# Fitting an antibody to a DsrE family protein

This site on a DsrE family protein from an unclassified Allobranchiibius mixes greasy leucines with charged side chains and exposed backbone. A binder has to cover the nonpolar surface while offering partners to the polar groups it cuts off from water.

Target sequence: MRIPDDQDPSVVMHLPDQTTLAAGLLSATNMRRELGQETVIEIVVQGAAVRHLCNDSDLSSTIKKTLLHGCTVAACGNSLRAQNLDPQLLIDGINVVPSAVAYVAQRQWRGAAYVRL

Starting antibody Fv: VH: EVQLVESGPSLVKPSQTLSLTCSVTGDSSTDNYWNWIRKFPGNKLEFMGYIVYDGYTRYKPSLKSRISITRDTSKNQYFLQLNSVTAEDTATYYCARGRLGARRRGFTFDYWGQGTSVTVSS VL: DIQMTQTTSSLSASLGDGITISCRASQDIDNNLNWYQQKPDGTVKLLIYYTSSLASGVPSRFSGSGSGTDYSLTISNLEQEDIATYFCQQGHLNTMTFGGGTKLEIK

Binder residues are marked VH (heavy chain) or VL (light chain), and numbering is sequential along each chain. Initially, CDR-H1 and CDR-H2 meet the helix around target L68, while CDR-H3 follows target G93 to N95. All structures here are computer models, and all binding effects are predicted from them rather than measured.

## Round 1

How should a variant with VH Y33H, Y53R and Y56D rank against the starting design?

Prediction: Far below it. All three tyrosines pack against target L68 or H69, and VH Y33 and Y56 also hydrogen-bond to the target backbone. More polar replacements may cover this helix poorly, but the variant has no reliable bound model.

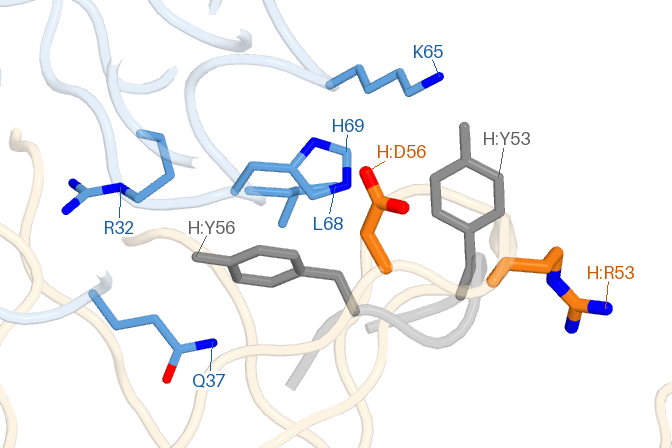
VH Y56D and Y53R near target L68 and H69, with old side chains gray, new ones orange and target residues blue. Each close-up shows one of several predicted models, with close polar atoms joined by dashes; a bond that most other predictions lack is treated as absent in the text.

## Round 2

Assume VH D54E is introduced. Is binding predicted to drop?

Prediction: Yes, steeply. The aspartate forms a salt bridge with target K65 and a hydrogen bond with target H69. Glutamate keeps the charge, so its extra length may be responsible, though its placement is uncertain.

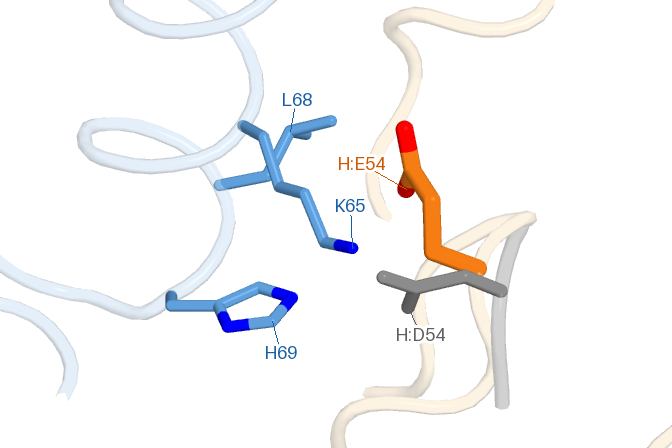
VH D54E laid onto the earlier pose, beside target K65, L68 and H69.

## Round 3

Does VH Y33P tend to improve or spoil binding?

Prediction: It tends to improve it, and the change is kept. Proline gives up tyrosine's hydrogen bond to the target L67 backbone but still touches target L68. VH L100 and F107 now reach that leucine as VH Y53 leaves it, so the smaller ring may allow better packing.

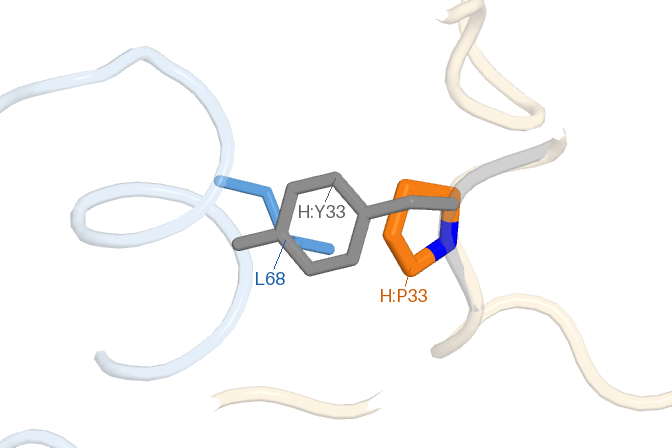
VH Y33P at target L68, with the old binder laid onto the new pose.

## Round 4

Can VH R105H out-bind the best design so far?

Prediction: Yes, it can, and it carries forward. Both side chains rest against target T72. A compact, mostly neutral ring may settle there more easily than flexible arginine, but the contacts alone do not explain the gain.

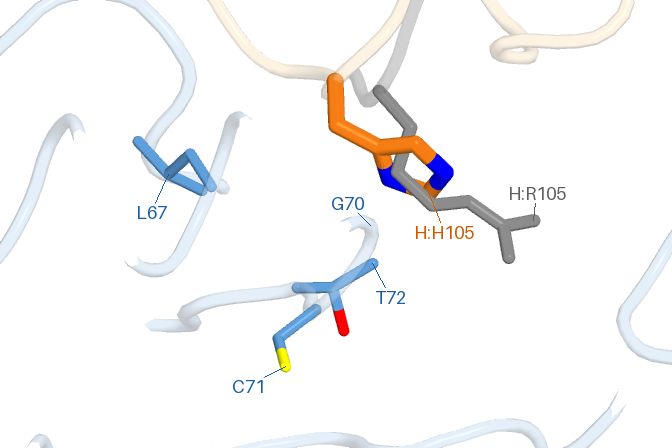
VH R105H near target L67, G70 and T72.

## Round 5

What would you expect from VH G101A and F107M with VL N94D?

Prediction: Expect weaker binding. VH 101 loses its backbone hydrogen bond to target G93, and methionine only grazes target L68, where phenylalanine fitted snugly. The binder shifts, taking VL 94 from near target G70 to target R2, and its new contacts apparently fail to compensate.

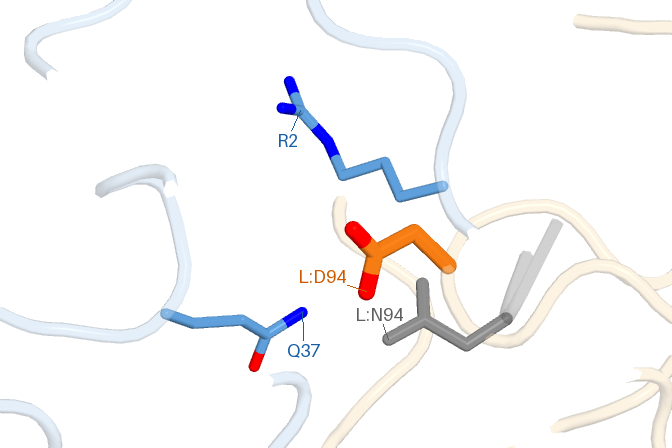
VL N94D near target R2 and Q37, with the old binder laid onto the new pose.

## Round 6

Do VH D31E, Y56K and R58K enhance affinity?

Prediction: No, it is greatly diminished, and no dependable complex emerges. Beforehand, VH D31 makes only light contact, while VH Y56 and R58 hydrogen-bond to the backbones of target H69 and Q37, respectively. Lysines may poorly replace their flat, hydrogen-bonding groups.

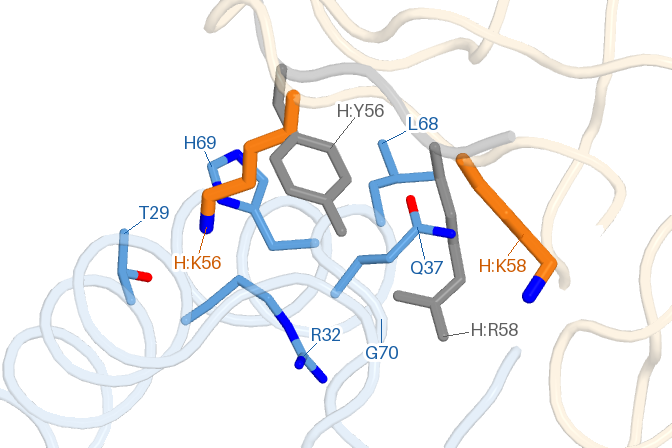
VH Y56K and R58K laid onto the earlier pose, near target R32, Q37 and H69.

## Round 7

Where does a variant with VH Y59L, L100E and G101L rank against the best design so far?

Prediction: Far below it, with no trustworthy placement. VH Y59 and G101 bond through their backbones to target Q37 and G93, while VH L100 lies against target L67 and L68. Putting a charge against those leucines is one plausible cost.

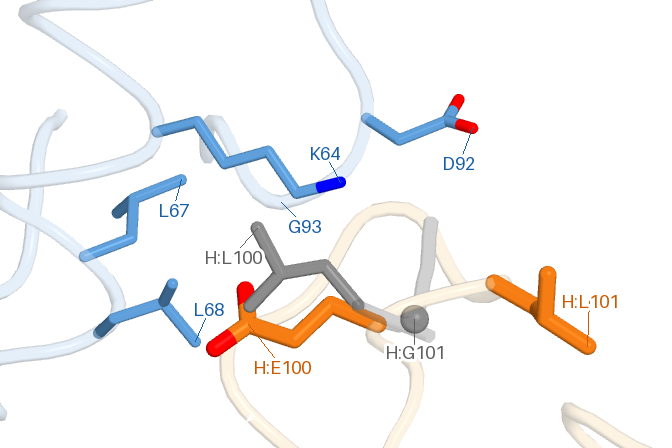
VH L100E and G101L near target L67, L68 and G93.

## Round 8

Suppose VH D31T, Y59I and R103K are introduced. Is binding predicted to drop?

Prediction: Yes, sharply. Yet VH 59 keeps its backbone hydrogen bond to target Q37, and VH 31 and 103 only brush the target before and after. The contacts leave this loss unexplained.

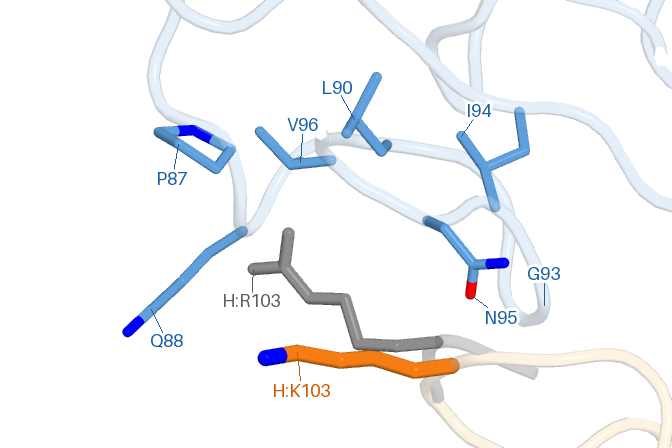
VH R103K near target P87, G93 and N95.

## Round 9

Do VH D31Y and D54E with VL L93I tend to help or harm binding?

Prediction: They harm it greatly. VH 31 remains peripheral, VL I93 gains contact with target L68, and VH E54 keeps aspartate's bonds to target K65 and H69. However, the binder moves and VH R58 loses target Q37. Together with round 2, this suggests that accommodating the longer acid is costly.

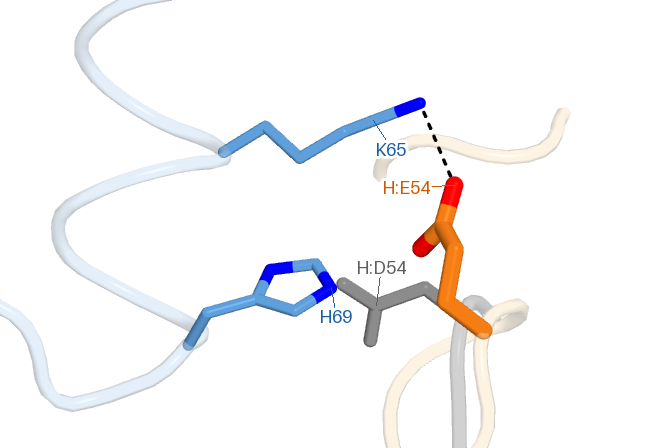
VH D54E beside target K65 and H69, with the old binder laid onto the new pose.

## Round 10

Can a variant with VH D31P, P33A and Y50L out-bind the best design so far?

Prediction: No, it falls short. VH P31 gains packing against target K64, but target L68 loses both the VH P33 ring and a backbone hydrogen bond from VH Y50. A looser hold there may outweigh the gain.

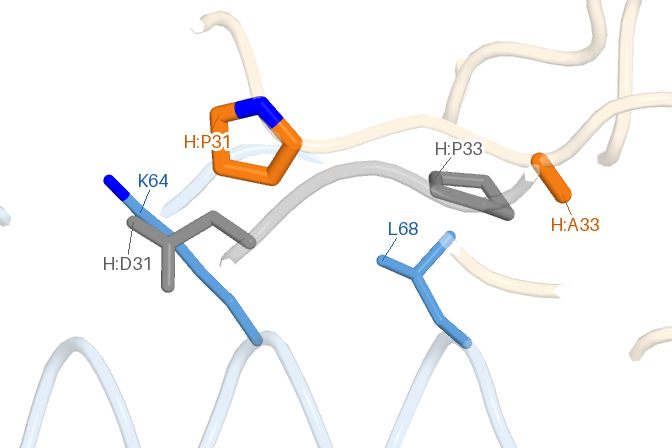
VH D31P and P33A near target K64 and L68.

## Round 11

What should we expect from VH Y56G, L100G and R104K?

Prediction: Expect much weaker binding. VH R104 only skims the target, but VH Y56 and L100 together cover target L67 to H69. Glycine has no side chain to do that job, a likely explanation, although the variant cannot be placed reliably.

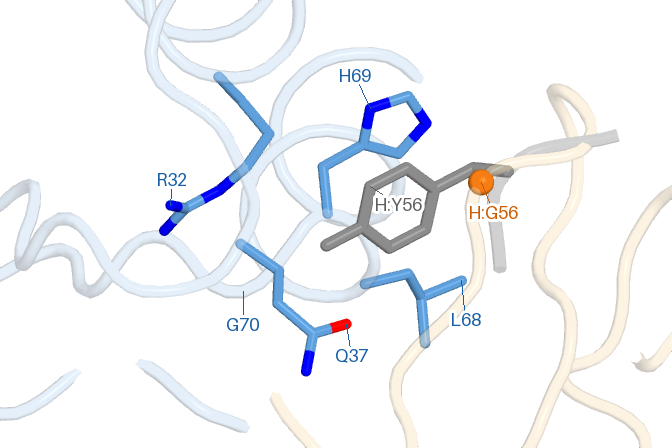
VH Y56G laid onto the earlier pose, near target R32, L68 and H69.

## Round 12

Does a variant with VH G101Y, R104Y and H105E show enhanced affinity?

Prediction: No, much diminished. Added bulk and a new negative charge may disturb the VH G101 backbone bond to target G93 and the VH H105 contact with target T72. Without a credible bound structure, this remains a guess.

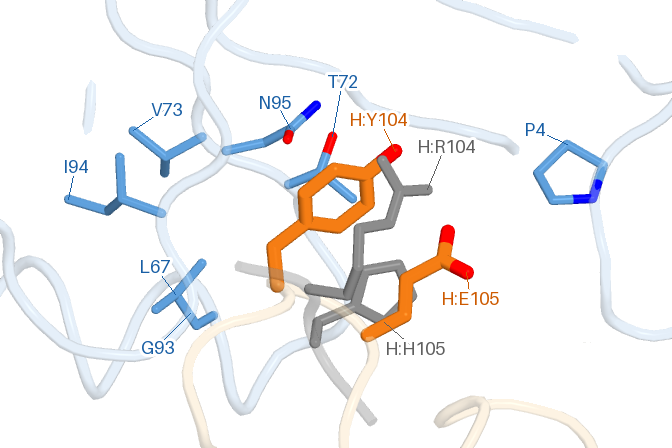
VH R104Y and H105E near target T72, G93 and N95.

## Round 13

How should VH P33R, A102P and R103N together rank against the best design so far?

Prediction: Above it, so all three are kept. Arginine preserves proline's packing against target L68 and adds hydrogen bonds to the target L67 and L68 backbones. VH 102 loses its backbone bond to target G93, consistent with proline lacking an amide hydrogen, and VH 103 stays loosely engaged. The binder also shifts, and VH R58 trades an unfavorable neighbor, target R32, for a salt bridge with target E38. Either arginine could contribute.

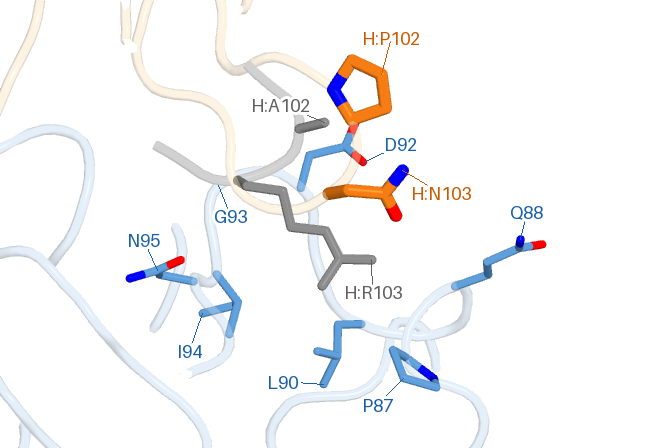
VH R103N and A102P near target P87, D92 and G93.

## Round 14

Assume VH G101I arrives with VL D28F and H92Y. Is binding predicted to drop?

Prediction: No, it is predicted to rise, and these changes stay. VH I101 retains the backbone bond to target G93. Neither VL position had a steady contact, but VL F28 now lies against target R110 and VL Y92 brushes target R107. Aromatic rings pair well with arginine, which may help, as may a new hydrogen bond from VH N103 to the target P87 backbone.

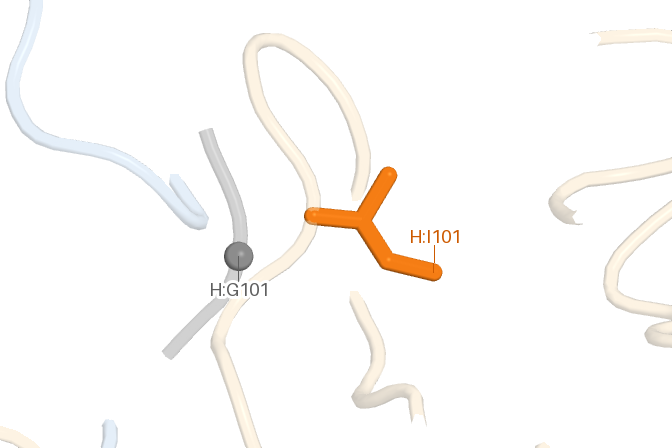
VH G101I, with no target residue close enough to draw.

## Round 15

Would VH D31Q, Y50F and D54N tend to improve or spoil binding?

Prediction: They spoil it badly, leaving no convincing bound model. The changes remove the charge that now pairs VH D31 with target K64, delete the VH Y50 hydroxyl that bonds to the target L68 backbone, and neutralize a partner of target H69. Similar shapes apparently cannot replace that chemistry.

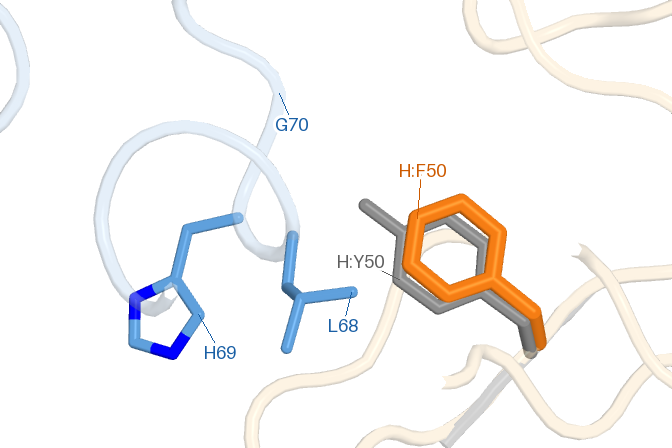
VH Y50F laid onto the earlier pose, near target L68, H69 and G70.

## Round 16

Can VH D31Y out-bind the best design so far?

Prediction: No, it roughly ties, so aspartate stays. Tyrosine exchanges the salt bridge with target K64 for packing against target S61, K64 and L68, seemingly an even trade.

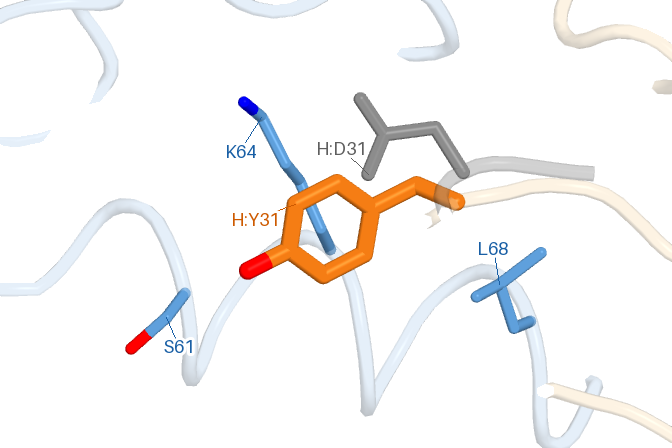
VH D31Y near target S61, K64 and L68.

## What this target wants

The overall best comes from round 14 and is predicted to bind far better than the start, with a confidently modelled interface. It carries VH Y33R, G101I, A102P, R103N and R105H, plus VL D28F and H92Y.

Final sequence: VH: EVQLVESGPSLVKPSQTLSLTCSVTGDSSTDNRWNWIRKFPGNKLEFMGYIVYDGYTRYKPSLKSRISITRDTSKNQYFLQLNSVTAEDTATYYCARGRLIPNRHGFTFDYWGQGTSVTVSS VL: DIQMTQTTSSLSASLGDGITISCRASQFIDNNLNWYQQKPDGTVKLLIYYTSSLASGVPSRFSGSGSGTDYSLTISNLEQEDIATYFCQQGYLNTMTFGGGTKLEIK

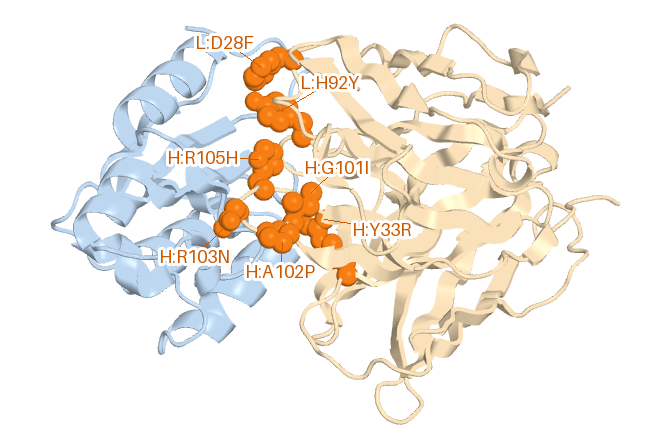
The final complex, with the target pale blue, the binder pale orange and side chains that differ from the start as orange spheres.

The predictions favor covering target L67 to H69 while hydrogen-bonding to their backbone. VH V52, L100 and F107 supply nonpolar surface, VH R33, Y50 and Y56 supply donors, and the short acid VH D54 meets target H69.

Around that core, they favor CDR-H3 backbone pairing with target G93, I94 and V96, histidine at VH 105, arginine at VH 58 beside target E38, and an aromatic ring at VL 28 against target R110. VH 31 accepts aspartate or tyrosine.

They disfavor glutamate at VH 54 most clearly. On the less certain evidence of combined changes, they also argue against charge or glycine at VH 56 and 100, and against losing the hydroxyl of VH Y50.